Learning from mutations in a nanobody against phosphoglycolate phosphatase

The target is phosphoglycolate phosphatase from Gemmataceae.

Target sequence: MPMSPVRAVFFDLGNTLVVSADRSWVPGAKAALADLRSRNLRLGVISNTGGRTREQLNPLLPADFDWAVFAPSLVILSGEVGYEKPSPEIFRRATDSSGVPAGECLFCTEDLIDTLVAQRVGMAAARVQPPPHADIGELVAALAAAGVLPQARPPEGTCPSGRA

Starting nanobody, numbered sequentially along its chain: QVQLQESGGGLVQAGGSLRLSCAASGSTFRINSMGWYRQAPGKQRELVAHSFRGGSTYYADSVKGRFTISRDNAKNTVYLQMNSLKPEDTAVYYCNAQVGRSSDFGPDYWGQGTQVTVSS

In silico complex, binder last:
Amino acid sequence: MPMSPVRAVFFDLGNTLVVSADRSWVPGAKAALADLRSRNLRLGVISNTGGRTREQLNPLLPADFDWAVFAPSLVILSGEVGYEKPSPEIFRRATDSSGVPAGECLFCTEDLIDTLVAQRVGMAAARVQPPPHADIGELVAALAAAGVLPQARPPEGTCPSGRA
Amino acid sequence: QVQLQESGGGLVQAGGSLRLSCAASGSTFRINSMGWYRQAPGKQRELVAHSFRGGSTYYADSVKGRFTISRDNAKNTVYLQMNSLKPEDTAVYYCNAQVGRSSDFGPDYWGQGTQVTVSS
């Protein structure tokens, strides 16, 4: 299925980046976020938070969780915006905040219904298996191999030739 | 769908101890975590301690080393052992349970609150 490389990638939190029951990272999630930051794209979150703001959510996240990994305007929490998945409005809020067309936004989650609704509002979507089988590194590798992600930036100190 | 009943609050002198209990009933199999918040007059409600289904715990810095959270999963009950109490610990303590879909940080359920008063 050919598509343009995405410019924004949104993650669900629970059982996608973090194990909801245990304040731990899903396997490969930290390394995958680091890989994605090396690419020309913005990272975000779309999460149902039971009325919580991001500050109120912190005690439920891994101790080394860092919101600064994500673009501030692309952290879309139901407790902050007043809409929740699977309502299409939360996905529209995310794509509107991204500053790019919905077709250049990707949503990654373990929840099938949420992927379908994201696609209905025009986003790309990718599904991971829920814990314990989830591996976000494998997901990112597959997306890169399929041409969904932009290329990683060259290491610092190597400059590509200029372009017009 | 989840009801929470707290007990164990009261008046205690500084340096003393109290043990709070919170029993959950209803759809308890959906609980992802249970814990305790507190609210002093004129202040925002703050998280004190939380126990997650996977066995990990969280403590606010102001209570570390003095408070211990524990669970009895057979009774769906969470306990907060509060030692070396200070007047600054005076607050209404609320039990909290978090439930939801497997991918959500779902809705909170709250107990009615129990008053803890620490006199100097």

All structures here come from computer modelling, and the effects on binding are predicted from them rather than measured.

In the starting design, D104 of the binder's CDR3 loop lies against target N48 and hydrogen-bonds to it. What happens with D104N, which keeps the shape but removes the charge?

Prediction: The mutation is expected to enhance affinity greatly. N104 makes the same contacts with N48, so these do not explain the gain. Possibly a neutral amide is more comfortable at a site rich in acidic target residues, such as D12, E84 and E110. This variant becomes the template, the best design so far and the basis for further mutations.

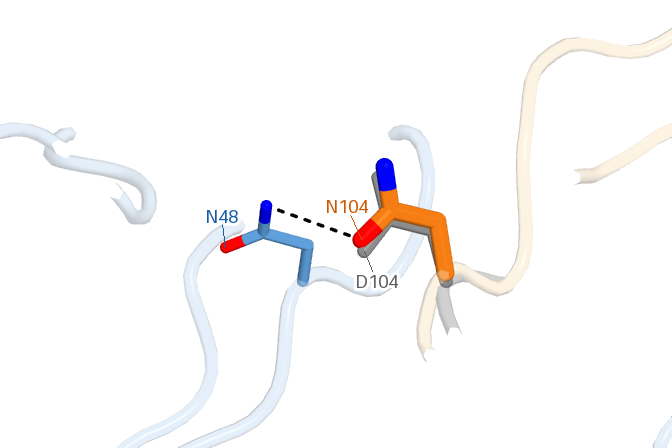
D104N beside target N48, with the old side chain in gray, the new one in orange and target residues in blue. Here and below, any dashes link polar atoms that lie close in one sampled model; only those that persist from model to model count as bonds in the text.

Binder Y58, in CDR2, rests on target R23 and P59. How does Y58Q fare, with a flexible amide in place of the ring?

Prediction: It is expected to reduce affinity. Q58 only grazes those two residues, and the binder's framework residue L47 loses its contact with P59. The broad face of tyrosine probably covers the proline and arginine better. The template keeps Y58.

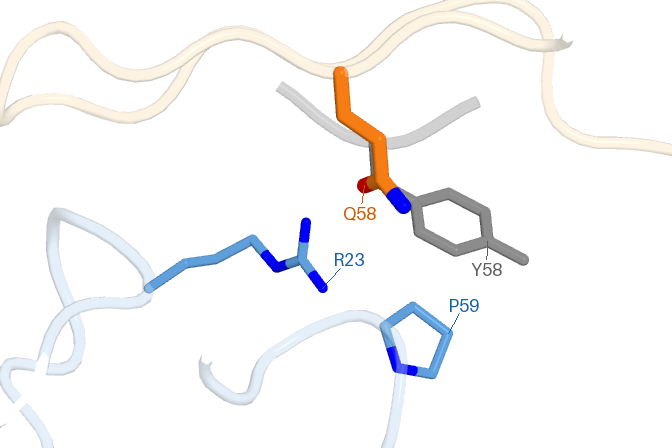
Y58Q with target R23 and P59.

The ring of binder F105, in CDR3, nestles among target L13, G14, T49, L57 and L60, while its backbone hydrogen-bonds to the backbone of target N48 and G50. What does the small, polar substitution F105S do?

Prediction: A large loss of affinity is expected, and the model cannot place the binder reliably. Serine would leave this mostly hydrophobic pocket unfilled, which suggests that a bulky side chain here anchors the loop. The variant is dropped.

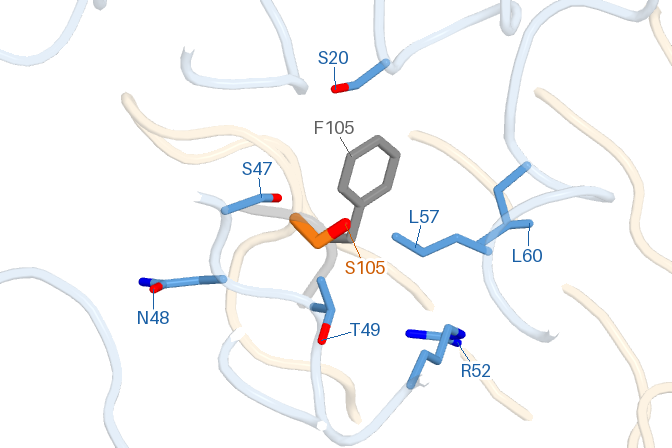
F105S with target residues including N48, T49, L57 and L60.

Also in CDR3, binder S103 hydrogen-bonds to target D12 and sits against target E110, with which it forms a backbone hydrogen bond. What follows from S103Q, a longer polar side chain?

Prediction: This one is expected to hurt. Q103 finds no lasting partner on the target. Glutamine may be too long to put its polar end where the serine hydroxyl sat, and S103 stays.

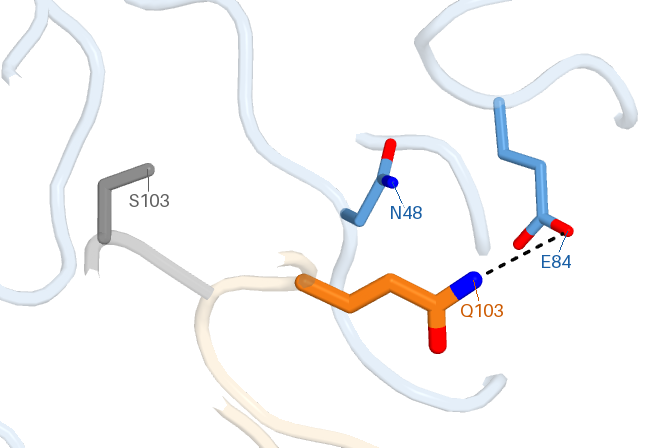
S103Q with target N48 and E84, the old binder laid onto the new pose.

Binder F52, in CDR2, lies across target A21, D22, R23 and L60. How does the interface respond to F52M, which is still hydrophobic but has no ring?

Prediction: Affinity is expected to fall sharply, and no dependable binding arrangement emerges. Hydrophobicity alone seems insufficient, perhaps because a flexible chain cannot reproduce a flat, rigid surface. The template is unchanged.

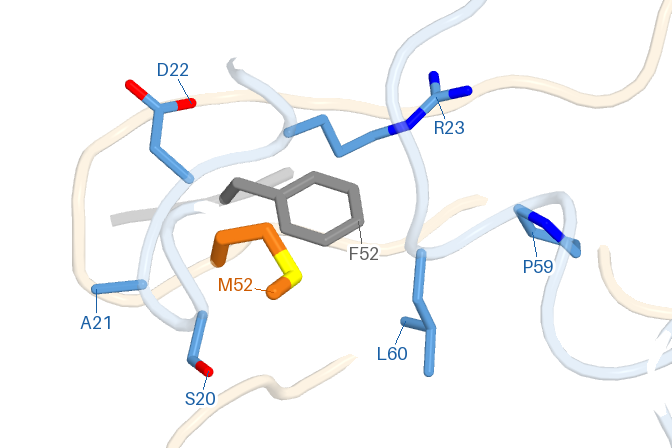
F52M with target S20 through R23, P59 and L60.

What about F52Y, which keeps the ring that meets target A21 through R23 and L60 and adds a hydroxyl?

Prediction: It is expected to hurt badly, again leaving the binder's position uncertain. Without a reliable structure the cause is a guess, but the hydroxyl may lack room or be buried without a partner. F52 is retained.

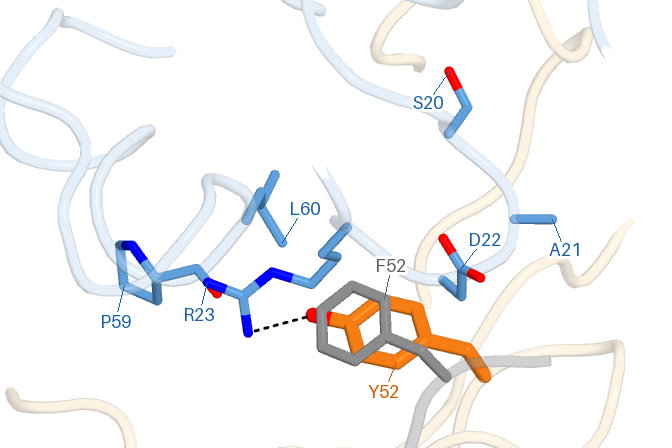
F52Y with target S20 through R23, P59 and L60.

Y58R replaces the binder's tyrosine on target R23 and P59 with a long, positively charged side chain. Which way does affinity move?

Prediction: The mutation is expected to reduce affinity greatly, and the model settles on no trustworthy complex. Losing the ring while bringing a positive charge toward R23 is a plausible cause. It is not carried forward.

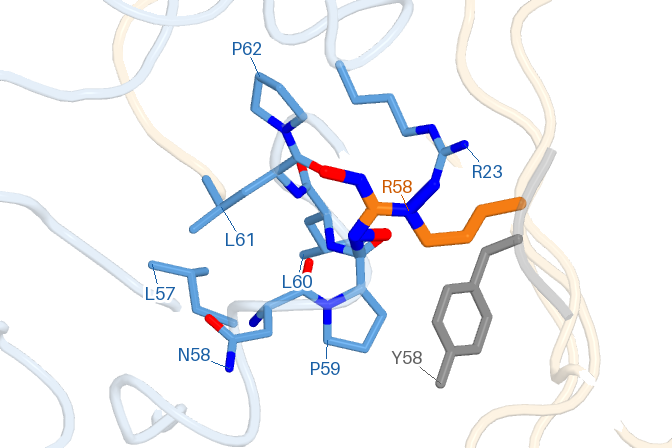
Y58R with target R23 and the stretch from L57 to P62.

Y58S instead gives up the ring over target R23 and P59 while keeping a hydroxyl on a much shorter side chain. What is the result?

Prediction: This too is expected to hurt considerably. S58 still touches R23 and hydrogen-bonds to the backbone of P59, but it no longer packs against the proline. The new bond apparently cannot repay the lost surface, so Y58 stays.

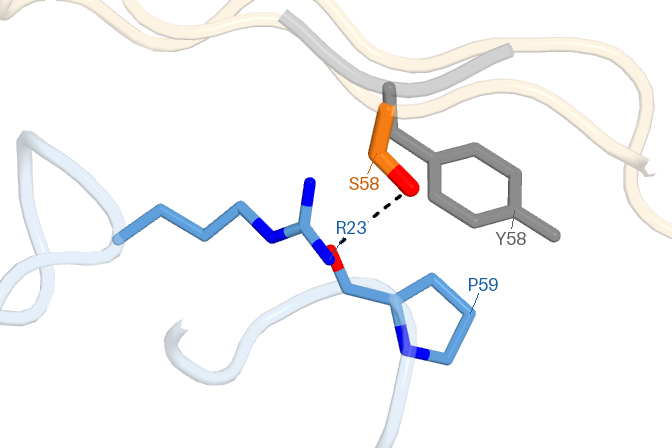
Y58S with target R23 and P59.

Y58D puts a negative charge where the binder's tyrosine meets target R23 and P59. How does that trade work out?

Prediction: A steep drop in affinity is expected. D58 lies against R23 and forms a salt bridge with it, but the P59 contact is gone. Complementary charge seems a poor substitute for aromatic packing here, and the variant is set aside.

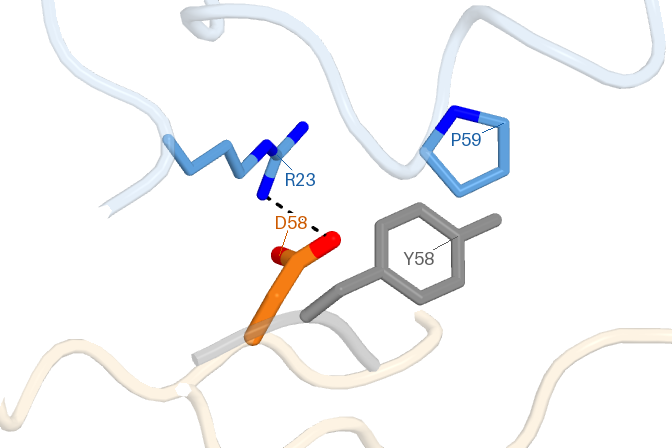
Y58D with target R23 and P59.

Binder G106, in CDR3, hydrogen-bonds through its backbone to target R52. What comes of adding a small side chain with G106S?

Prediction: It is expected to reduce affinity. S106 loses the R52 bond and only brushes target N48, G50 and E84. Binder H50 gains contact with target L60, but binder F105 loses its backbone bond to target G50, binder S56 its bond to target D22, and binder N32 its contact with target S20. Glycine may allow a loop shape that serine disturbs, and it remains in the template.

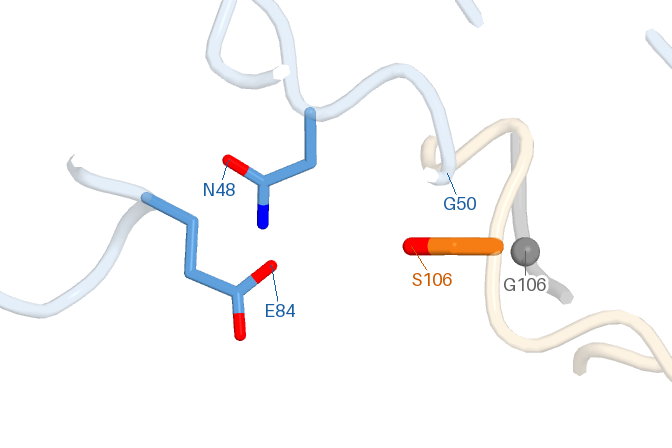
G106S with target N48, G50 and E84.

S103L brings a branched hydrocarbon to the binder position that hydrogen-bonds with target D12 and E110. Does it help or hurt?

Prediction: The change is expected to hurt. L103 packs against target N15, E110 and P130 and makes a backbone hydrogen bond to N15, but the D12 bond disappears. Its binder neighbors suffer too, as S102 loses its bond to target E110 and N104 lets go of target N48. A larger, nonpolar group probably disrupts this polar network. The template keeps serine.

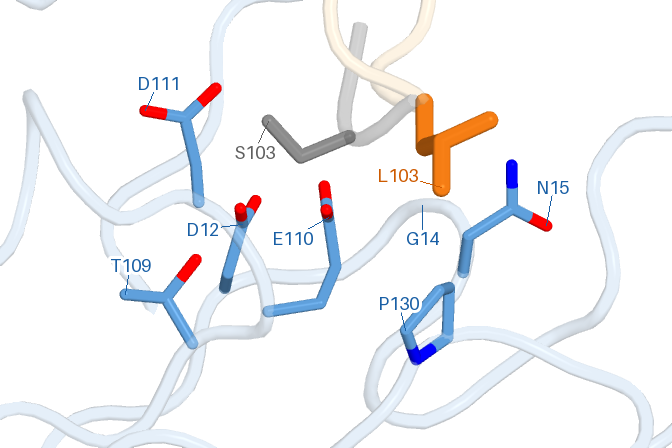
S103L with target residues including D12, N15, E110 and P130.

And what if the binder's serine beside target D12 and E110 becomes a short amide, in S103N?

Prediction: Affinity is expected to stay about the same. N103 preserves the hydrogen bond to D12 and the backbone bond to E110, adds a bond to target D114, and packs against D12, E110 and D111. A compact hydrogen-bond donor seems to suit this acidic spot, although the added contacts bring no clear gain. S103 is kept.

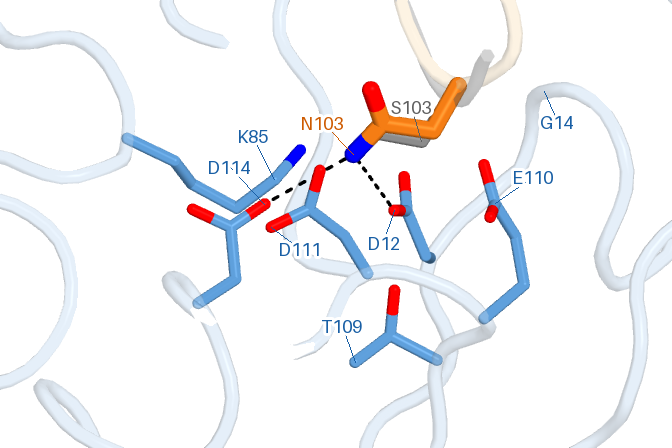
S103N with target residues including D12, E110, D111 and D114.

F52N places a short amide where the binder's phenyl ring meets target A21, D22, R23 and L60. How does it fare?

Prediction: It is expected to reduce affinity severely, with no convincing placement of the binder. Together with the methionine and tyrosine variants, this suggests that the site needs both the shape and the nonpolar character of phenylalanine. The template stands.

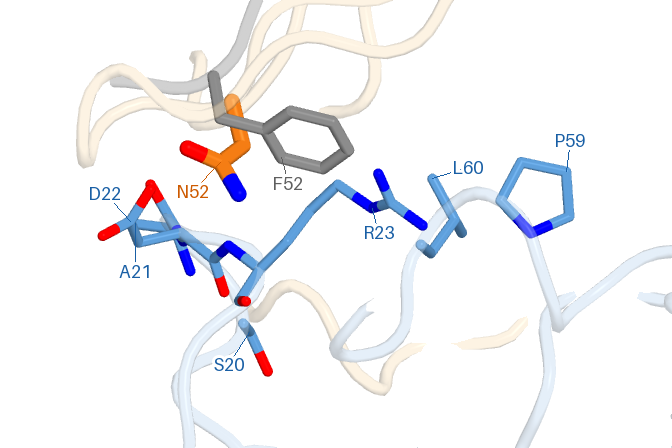
F52N with target S20 through R23, P59 and L60, the variant laid onto the earlier design's pose.

F105W enlarges the binder ring that sits among target L13, G14, T49, L57 and L60. What effect does the extra bulk have?

Prediction: The mutation is expected to enhance affinity. W105 keeps those contacts and the backbone bonds to target N48 and G50. It also reaches target V18 and L61, which phenylalanine touched in the starting design but not in the template. Nearby, binder N104 switches its hydrogen bond from target N48 to K85, and binder G106 loses its bond to target R52. The larger ring probably fills the pocket more completely. This variant, carrying D104N and F105W, is the new template.

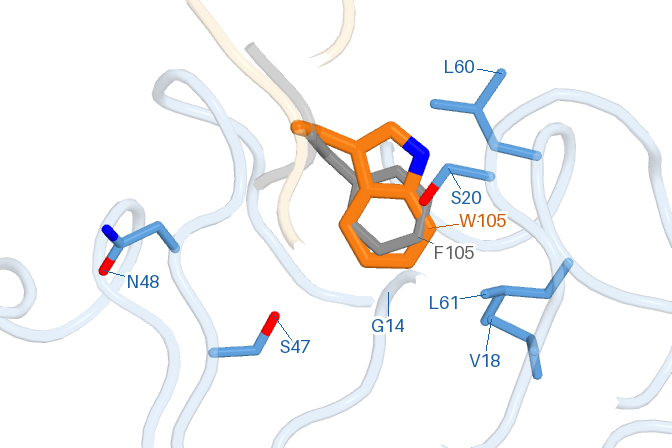
F105W with target residues including G14, V18, N48, L60 and L61.

In this template, binder Y58 still lies on target R23 and P59. What does the short, neutral amide of Y58N do there?

Prediction: It is expected to hurt. N58 touches R23 and hydrogen-bonds both to it and to the backbone of P59. Binder G106 regains its bond to target R52, while binder T57 loses a backbone bond to R23. As with serine and aspartate, polar bonds do not appear to replace a ring resting on the proline. Y58 stays.

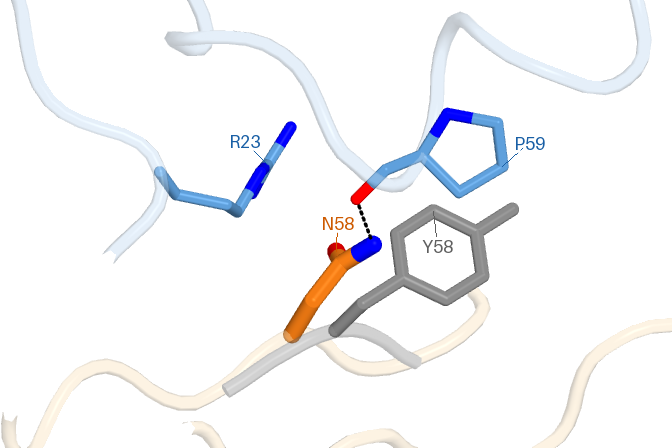
Y58N with target R23 and P59.

Binder N32, in CDR1, sits against target S20 and A21. What happens when N32L makes it hydrophobic at a similar size?

Prediction: Reduced affinity is expected. L32 touches the same residues, binder R53 gains contact with target A21, and binder G106 bonds to target R52 again. The contacts do not account for the loss, though a polar group may simply suit this spot better. The template keeps N32.

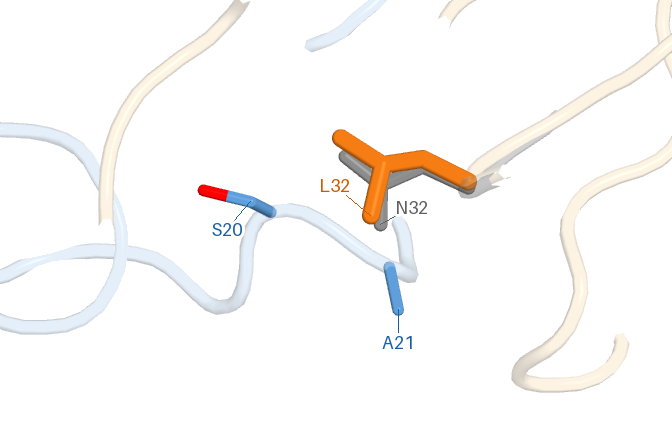
N32L with target S20 and A21.

Next door in CDR1, binder S33 makes only glancing contact with target L60. How does S33V, small and hydrophobic, compare?

Prediction: Little change in affinity is expected. V33 packs against L60, and binder Q98 and G106 gain hydrogen bonds to target R52. However, binder N32 loses contact with target S20, and binder T57 loses its bond to target R23. These gains and losses may cancel, and the mutation is not adopted.

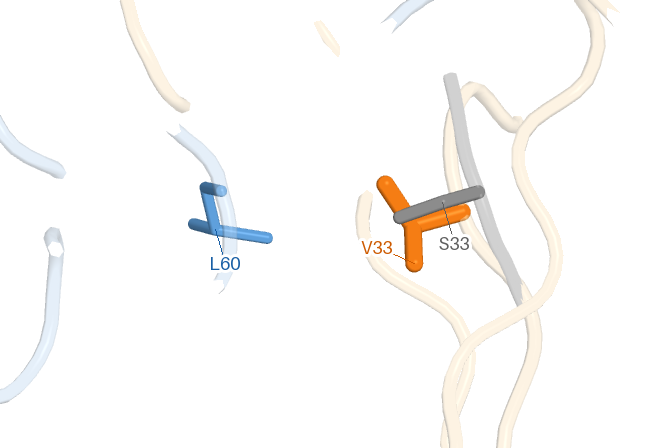
S33V with target L60.

The best design overall carries D104N and F105W. It is predicted to bind much more strongly than the starting nanobody, with moderate confidence in the modelled interface.

Final sequence: QVQLQESGGGLVQAGGSLRLSCAASGSTFRINSMGWYRQAPGKQRELVAHSFRGGSTYYADSVKGRFTISRDNAKNTVYLQMNSLKPEDTAVYYCNAQVGRSSNWGPDYWGQGTQVTVSS

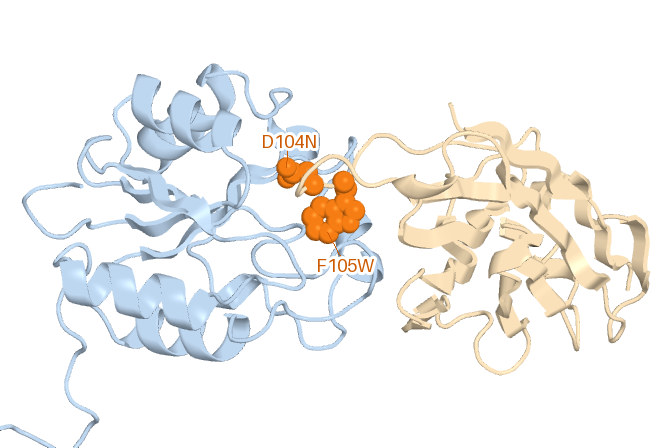
The final complex, with the target in pale blue, the binder in pale orange and the side chains that differ from the start as orange spheres.

For this target, the predictions favor an interface carried by three aromatic binder residues. Position 105 needs a large ring, with tryptophan preferred, in the pocket formed by target L13, G14, V18, T49, L57, L60 and L61. Position 52 calls for phenylalanine against target A21 through R23 and L60, where even tyrosine fares poorly. At position 58, tyrosine on target R23 and P59 outperforms every replacement tried.

Around these anchors, the predictions favor compact, uncharged residues in the binder: serine or asparagine at 103 facing target D12 and E110, asparagine rather than aspartate at 104 near target N48 and K85, and glycine at 106. In CDR1, asparagine is preferred to leucine at 32, while 33 accepts serine or valine. They argue against long or hydrophobic side chains at 103, and against giving up any of the aromatic rings, even in exchange for a new hydrogen bond or salt bridge.